# Edits to a nanobody against a Clupeocephala superoxide dismutase domain protein

The target was a superoxide dismutase copper/zinc binding domain-containing protein from Clupeocephala.

Target sequence, possibly a single domain: INMKLVSTLGSWFGPGVSTGQIQFYQSVPNGPTNISVSLSNLNAMAGGYHVHILPIKPNSSEPCSAANIRGHYNPLSVNITLSPPPGNGTVDQYEIGDISGKFGLLTGLNQAQELYRDSNLPLTGPHSIVGRSVVIHYSNGFGFLCMHLHRKNGVLNILNFTI

Starting nanobody, numbered sequentially rather than by an antibody scheme: AVQLQASGGGFVQPGGSLRLSCAASGFTLSLLTMGWFRQAPGKEREFVSAIIWSRGTTYYADSVKGRFTISRDNSKNTVYLQMNSLRAEDTATYYCAASEFSNHGRQDDYDYWGQGTQVTVSS

Computed backbone of the complex, before any changes:
């Protein structure tokens, strides 16, 4: 059985020494997407975080800017002025890519270790997030950190499976 | 199997206080979220409060902000709901809930449920 895994990899573009990854995977075919957030050394700089439309182009002077990776991924054209405050609504009330809207901001945190279940974030099909990017924003909304989203195809090895 | 035991309910006059407890046992996986819901007769069960176990982030329904405080005791695997300035509309059965995920505000975010404890606020 091939597990669909989409993940950030390597070092984040942006200032500072932040580390970690955001991983997206489905435990069952066509089931909800699990989102594993493992971030360190945010130094209370972060606010919201979102999937953005494009991957990061090489050699950009501003890799996390809208000019490089376009805006928030919102293929269903959700009207964000009608979205509830972060963490207070159902996943369908936010842009598909609006992870912090769905599950809460990173405001004030130095680290985040969370596991979310999202029934409105596809890893396949026309609205898939594969090949796009994730941006972690400053509290003022400008891009802080960003990274490509890569597909990782794998088979769970029961002997090496740990959670 | 995971067991959630809620306690601390009772009768109280308006303006009074109660402290609810919920002890978790029997789990083999980490519980990442614990919370409280309530249900008055003839009404839907509604979210009251939740705490994300990993770092203590707390969430409250607007109707209880400033009056209720959720807290935890890691040594006893227990969460508490301190309810101050109680009103008649707080009368309900209060249910403790827990999840293996960090999701928090909806009933179907929670995998495990306690039996409930009655809170009655009246003169």
């Amino acid at each position: 059985i091939n597990m669909k895994l989409v993940s950030t990899l390597g070092s984040w573009f942006g200032p500072g020494v932040s580390t970690g990854q955001i991983q997206f995977y489905q435990s069952v075919p066509n089931g909800p997407t699990n989102i594993s957030v493992s971030l360190s050394n945010l130094n209370a700089m972060a606010g919201g975080y979102h999937v953005h439309i494009l991957p990061i182009k090489p050699n950009s002077s501003e890799p996390c800017s809208a000019a490089n990776i376009r805006g928030h991924y919102n293929p269903l054209s959700v009207n964000i002025t009608l979205s509830p405050p972060p963490g207070n609504g159902t996943v369908d009330q936010y842009e598909i890519g609006d992870i912090s809207g769905k599950f809460g901001l990173l405001t004030g945190l130095n680290q985040a270790q969370e596991l979310y279940r999202d029934s409105n974030l596809p890893l396949t099909g026309p609205h898939s997030i594969v090949g796009r990017s994730v941006v972690i924003h400053y509290s003022n909304g400008f891009g802080f950190l960003c990274m490509h989203l890569h597909r990782k195809n794998g088979v769970l090895n029961i002997l090496n499976f740990t959670i | 199997a995971v067991q959630l035991q809620a306690s601390g309910g009772g009768f109280v006059q308006p303006g009074g206080s109660l402290r609810l407890s919920c002890a978790a046992s029997g789990f083999t996986l980490s519980l990442l979220t614990m919370g409280w819901f309530r249900q008055a007769p003839g009404k839907e069960r509604e979210f009251v409060s939740a705490i994300i176990w990993s770092r203590g982030t707390t969430y409250y329904a607007d109707s209880v902000k400033g009056r209720f405080t959720i807290s935890r005791d890691n040594s006893k695997n227990t969460v508490y709901l301190q309810m101050n300035s109680l009103r008649a509309e707080d009368t309900a059965t209060y249910y403790c809930a827990a999840s293996e995920f960090s999701n928090h505000g909806r009933q179907d975010d929670y995998d495990y449920w306690g039996q409930g404890t009655q809170v009655t606020v009246s003169s």

All structures and effects described here are model predictions, untested by experiment.

## 1. R55G+S102G+N103D

In the starting binder, R55 in CDR2 lay against target L109 and formed a salt bridge with target E114. In CDR3, S102 hydrogen-bonded to target E114 and L115, and N103 to the backbone of target R117. For this mutant, binding probably deteriorated sharply. No reliable pose emerged. The glycines removed interacting side chains and may have loosened the loops, but the three effects could not be separated.

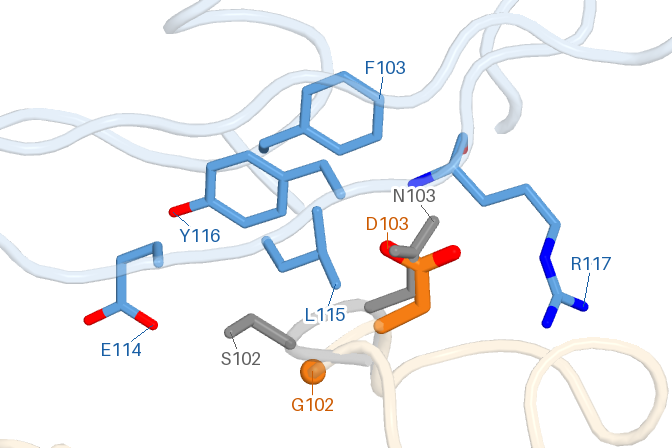
N103D and S102G, overlaid on the starting pose near target E114, L115 and R117, with old side chains gray, new ones orange and target residues blue. Only one of the repeated predictions is pictured each time, with dashes for its possible hydrogen bonds; the text goes by what most predictions agree on, which may be fewer bonds.

## 2. N103F+R106S+D111N

Binder N103 and D111 both engaged target R117, the latter through a salt bridge, while binder R106 rested on target T90. Versus the starting design, the mutant was predicted to bind far worse. It could not be placed with confidence. Losing both polar links to target R117 was a plausible cause.

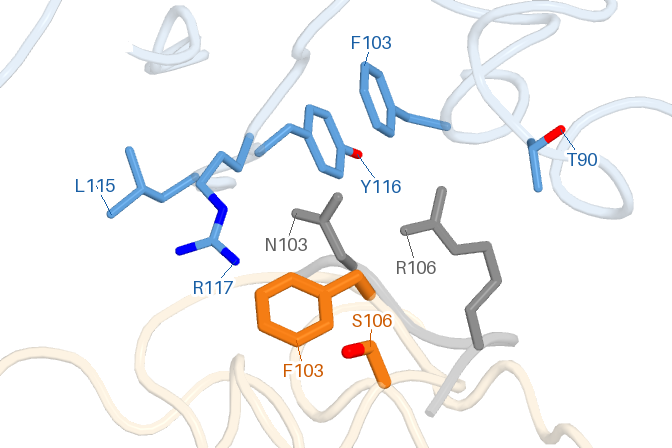
N103F and R106S near target T90, Y116 and R117.

## 3. D108S

D108 in CDR3 only grazed target R117. The predicted verdict on D108S was steady binding, and the starting design remained the current lead. Serine made the same marginal contact, suggesting that the negative charge had contributed little.

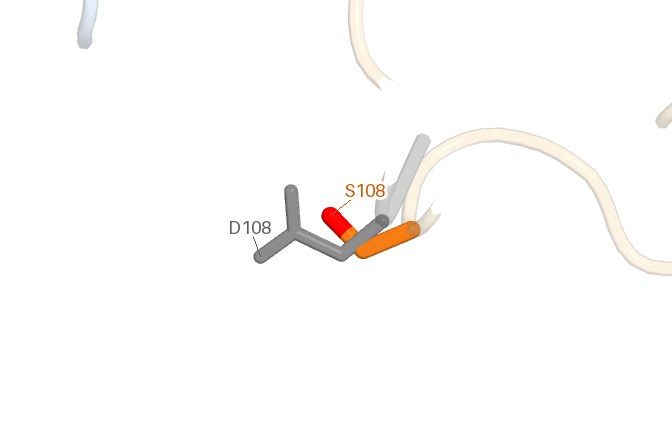
D108S, with no target residue close enough to be shown.

## 4. L32R

L32 in CDR1 lay against target L115. With L32R introduced, the computed affinity rose, and the mutant became the current lead. Arginine kept that packing and added a hydrogen bond to the backbone of target Q113, although binder S102 lost its side-chain bond to target L115. Arginine's long aliphatic stem probably stood in for leucine while its polar tip reached the target strand.

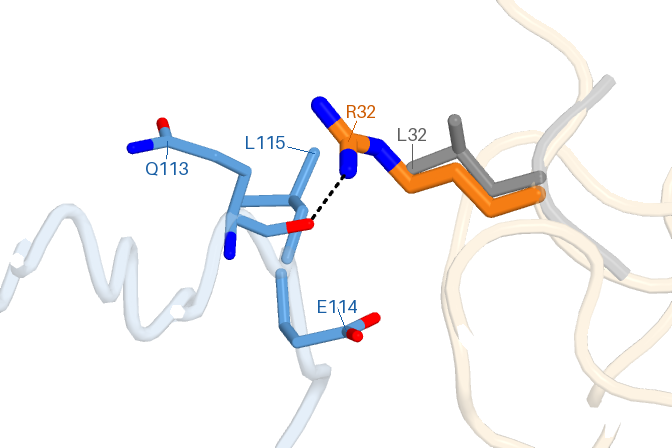
L32R beside target Q113, E114 and L115.

## 5. R32Y+S54R+F101W

Binder R32 contacted target Q113 and L115, S54 in CDR2 hydrogen-bonded to target E114, and F101 in CDR3 covered target N34, L115, Y116 and R117. Binding of this mutant probably weakened greatly. No dependable pose was obtained. Three bulky replacements may have crowded the target strand, though none was tested alone.

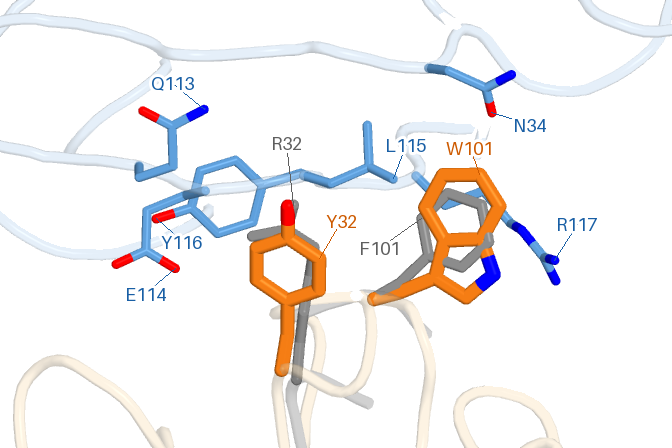
F101W and R32Y near target N34 and the strand from Q113 to R117.

## 6. F101I

The ring of binder F101 spanned target N34, L115, Y116 and R117. Versus the current lead, F101I was predicted to bind about equally well, and it was not retained. Isoleucine kept only the contacts with target L115 and R117. Binder D111 lost its salt bridge, while binder S102 gained contacts with target E114 and L115. A smaller hydrophobic side chain apparently sufficed.

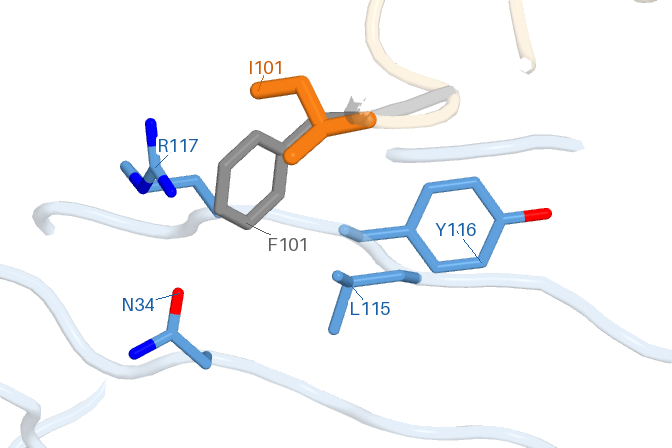
F101I with target N34, L115, Y116 and R117.

## 7. S102N+R106Q

Binder S102 hydrogen-bonded to target E114, touched Y116 and paired backbone to backbone with L115, while binder R106 now only brushed target T90. The modelled verdict was improved binding, and both edits joined L32R in the current lead.

N102 kept the backbone pairing, packed against target E114 and Y116, and directed its side-chain hydrogen bond to the L115 backbone. Q106 settled onto target T90, while binder S54 lost its bond to target E114. The longer amide at 102 may have fitted the strand better, but either edit could have supplied the gain.

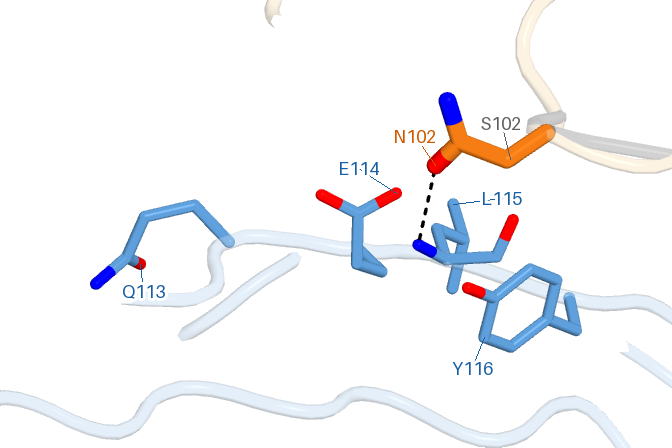
S102N alongside target Q113, E114, L115 and Y116.

## 8. F101Y+N102S+N103S

Binder F101, N102 and N103 ran along target E114 to R117, with F101 also reaching target N34. With these edits introduced, predicted affinity fell steeply. Y101 added a hydrogen bond to target N34 and S102 stayed bonded to the strand, but S103 lost the hold on target R117. Binder Q106 left target T90, and the salt bridge to target R117 passed from binder D111 to D109. The new bonds apparently could not compensate for shortening both asparagines.

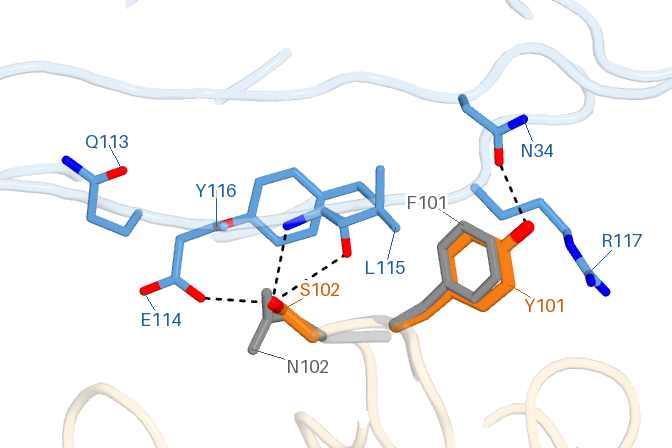
F101Y and N102S near target N34 and Q113 to R117.

## 9. R32W+Y59N

Binder R32 bonded to the backbone of target Q113 and leaned on L115, while Y59 in CDR2 scarcely reached target N88. For this mutant, binding probably deteriorated severely. Neither new residue kept a stable target contact, and binder H104 lost its bond to the backbone of target G87. A rigid indole probably could not reproduce arginine's flexible reach, although Y59N may also have contributed.

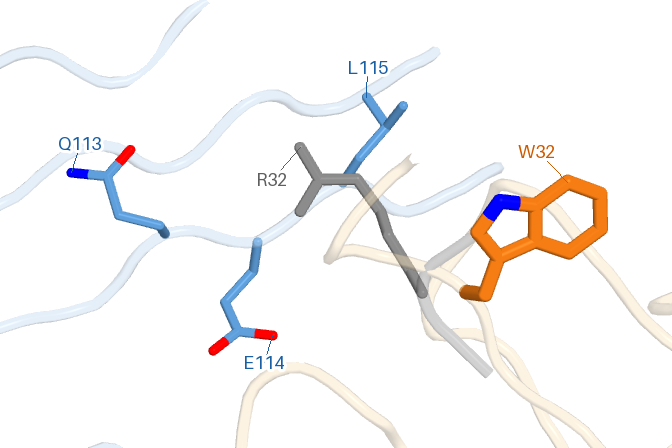
R32W beside target Q113, E114 and L115.

## 10. E100T

E100 in CDR3 made only a glancing contact with target L115. Compared with the current lead, E100T was expected to bind about as well, and the lead was kept. Threonine remained equally peripheral, which suggested that the interface did not need a charge here.

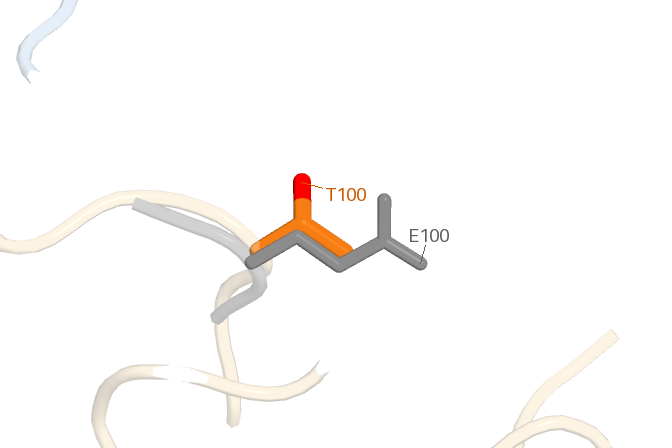
E100T, with no target residue near enough to be drawn.

## 11. Y59E+N103R

Binder Y59 grazed target N88, and binder N103 lay against target R117 and bonded to its backbone. The computed verdict was much worse binding. E59 made no lasting contact, while R103 lost the bond and placed its positive charge beside target R117. Binder R32 also lost its bond to target Q113, and binder Q106 its packing against target T90. Charge repulsion and the missing bonds were likely contributors, though Y59E could not be excluded.

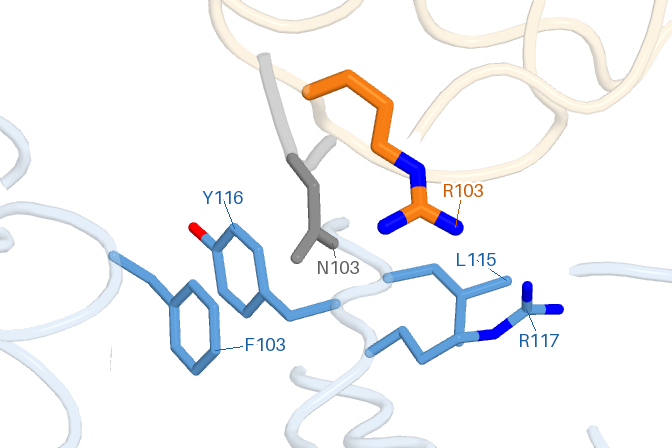
Binder N103R among target F103, L115, Y116 and R117.

## 12. N103I

This edit replaced only binder N103, whose amide bonded to the backbone of target R117. With N103I introduced, modelled affinity dropped sharply. Isoleucine found no stable contact, and again the bond from binder R32 to target Q113 and the packing of binder Q106 against target T90 disappeared. Isoleucine is close to asparagine in size, but its branched side chain cannot form hydrogen bonds. The amide therefore probably anchored the loop and helped to seat other contacts.

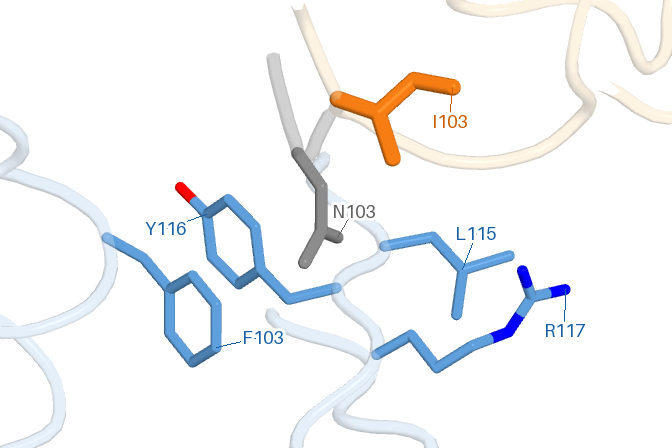
Binder N103I with target F103, L115, Y116 and R117.

## 13. W53L

W53 in CDR2 had no persistent target contact. For the W53L mutant, binding probably stayed about the same, and the edit was not kept. Leucine likewise stayed off the target, although binder H104 gained packing against target G87. The large ring appeared dispensable.

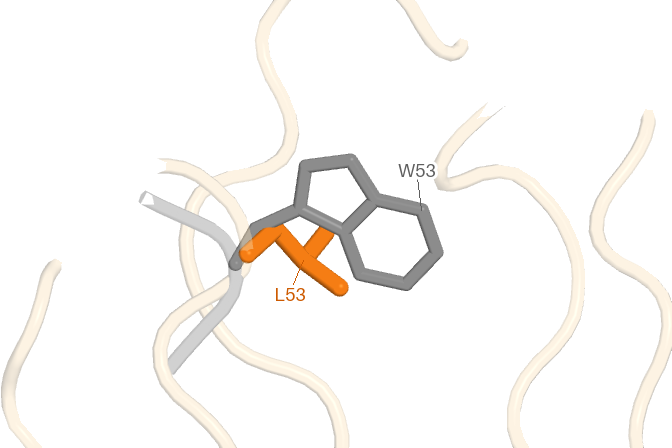
W53L, with no target residue within drawing range.

## 14. E100T+G105Y+D111E

Within CDR3, E100 brushed target L115, G105 had no stable contact, and D111 formed a salt bridge with target R117. Versus the current lead, the mutant was predicted to bind better, and all three edits were carried forward.

Y105 lay across the target loop of N88, G89 and T90 and hydrogen-bonded to the N88 backbone. T100 stayed marginal, E111 gave up the salt bridge, and binder F101 left target N34. Binder N102 gained a bond to target E114, and binder N103 gained packing against target F103 and Y116. Because E100T alone had changed little, the new tyrosine surface was a plausible explanation, but its effect was not separated from that of D111E.

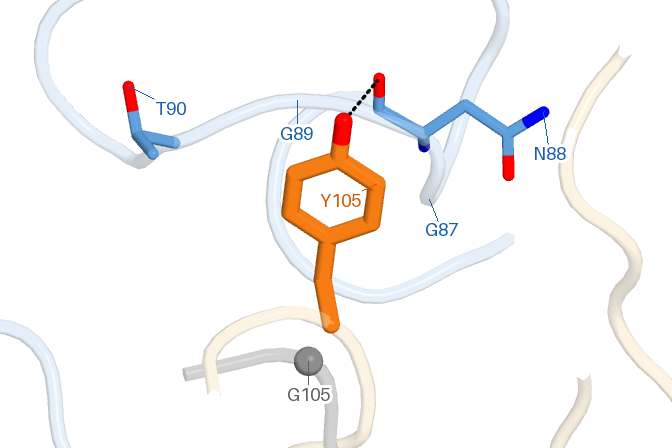
G105Y by target G87, N88, G89 and T90.

## 15. L29S+T100V+F101Y

L29 in CDR1 made no regular contact, binder T100 grazed target L115, and binder F101 rested on target L115, Y116 and R117. The predicted verdict was essentially unchanged binding, so the current lead stood. Each replacement reproduced its predecessor's contacts. Tolerance of tyrosine at 101 suggested that the serines had been the greater problem in mutant 8, although the backgrounds differed.

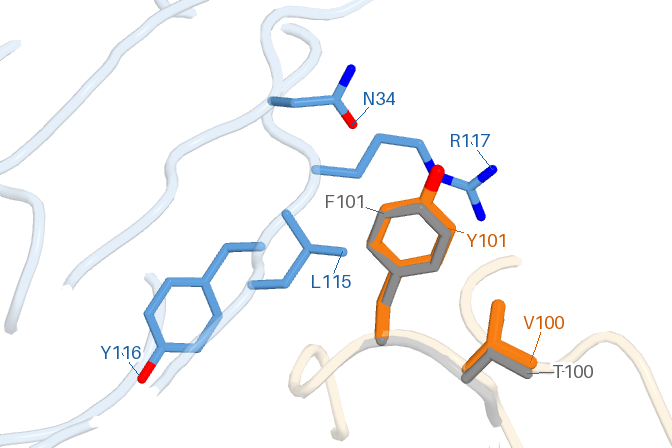
F101Y and T100V near target N34, L115, Y116 and R117.

## 16. T57S

T57 in CDR2 did not consistently touch the target. With T57S introduced, expected affinity held steady, and the edit was not adopted. Serine made no stable contact either, so the lost methyl group probably had little role at the interface.

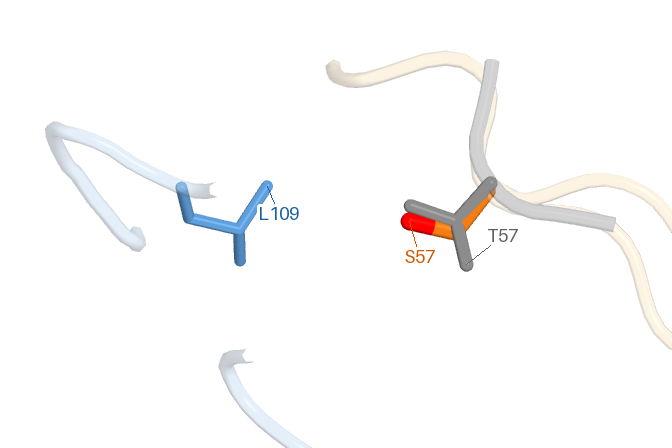
T57S near target L109.

## 17. R55D+T100V+Y105V

Binder R55 touched target L109 and paired with E114, binder T100 skimmed target L115, and binder Y105 covered target N88 to T90. For this mutant, binding probably became far weaker. No pose was reliable enough to assign contacts. Aspartate may have been repelled by target E114, and valine lacked tyrosine's reach and hydroxyl. T100V, tolerated in mutant 15, was a less likely cause.

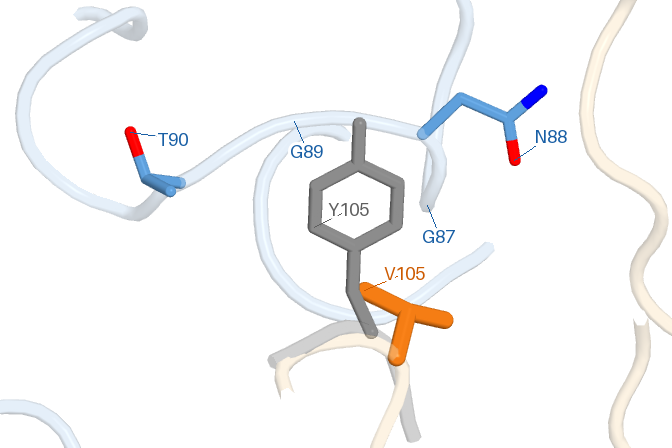
Y105V, overlaid on the current lead's pose, with target G87 to T90.

## 18. R32M+F101E

Binder R32 engaged target Q113 and L115, and binder F101 lay over target L115, Y116 and R117. Versus the current lead, the mutant was computed to bind far worse. M32 only brushed target Q113, while E101 formed a salt bridge with target R117 but no longer packed against Y116. Binder N102 also lost its bond to target E114. The new charge pair probably did not repay the lost hydrogen bonds and the cost of placing a carboxylate against target L115.

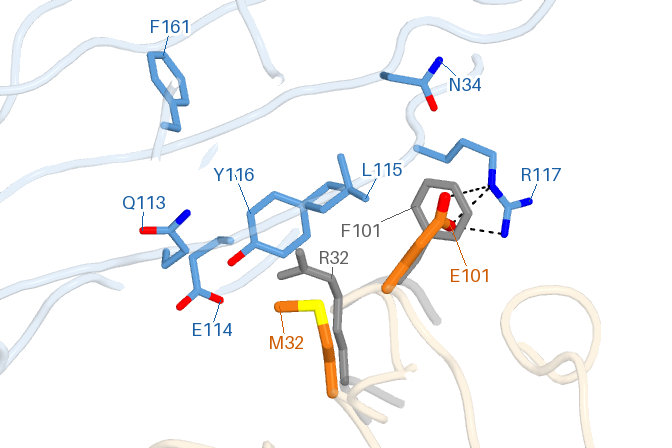
F101E and R32M with target N34, Q113 to R117, and F161.

## Final design and interface preferences

The best design was mutant 14, which carried L32R+E100T+S102N+G105Y+R106Q+D111E and was predicted to bind far better than the starting nanobody.

Final sequence: AVQLQASGGGFVQPGGSLRLSCAASGFTLSLRTMGWFRQAPGKEREFVSAIIWSRGTTYYADSVKGRFTISRDNSKNTVYLQMNSLRAEDTATYYCAASTFNNHYQQDDYEYWGQGTQVTVSS

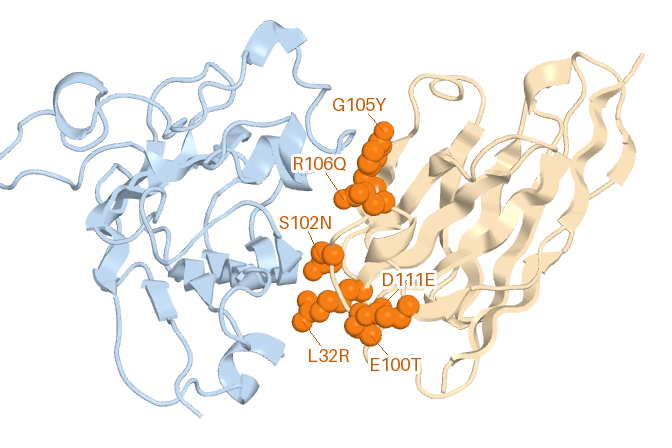
The final complex, with the target pale blue, the binder pale orange and side chains that differ from the start as orange spheres.

The confidently modelled interface centred on CDR3, which joined the target strand from Q113 to R117 with the target loop from G87 to T90, often through bonds to the target backbone. Along the strand, the predictions favored arginine at binder position 32 and asparagine at 103, both supported by single edits. Position 101 accepted phenylalanine, isoleucine or tyrosine, consistent with a need for nonpolar surface.

On the evidence of combined edits, the predictions also favored binder N102 against the strand, a positive R55 opposite target E114, and binder Y105 and Q106 on the target loop, where binder H104 and Y60 added hydrogen bonds. Binder positions 29, 53, 57, 100 and 108 tolerated the replacements tried, and the salt bridge from 111 was dispensable.

The clearest change to avoid was replacing binder N103, as every mutant that did so was predicted to bind far worse. The predictions also disfavored combinations that removed binder R55, exchanged R32 for an aromatic residue or methionine, shortened Y105, or put a negative charge at 101.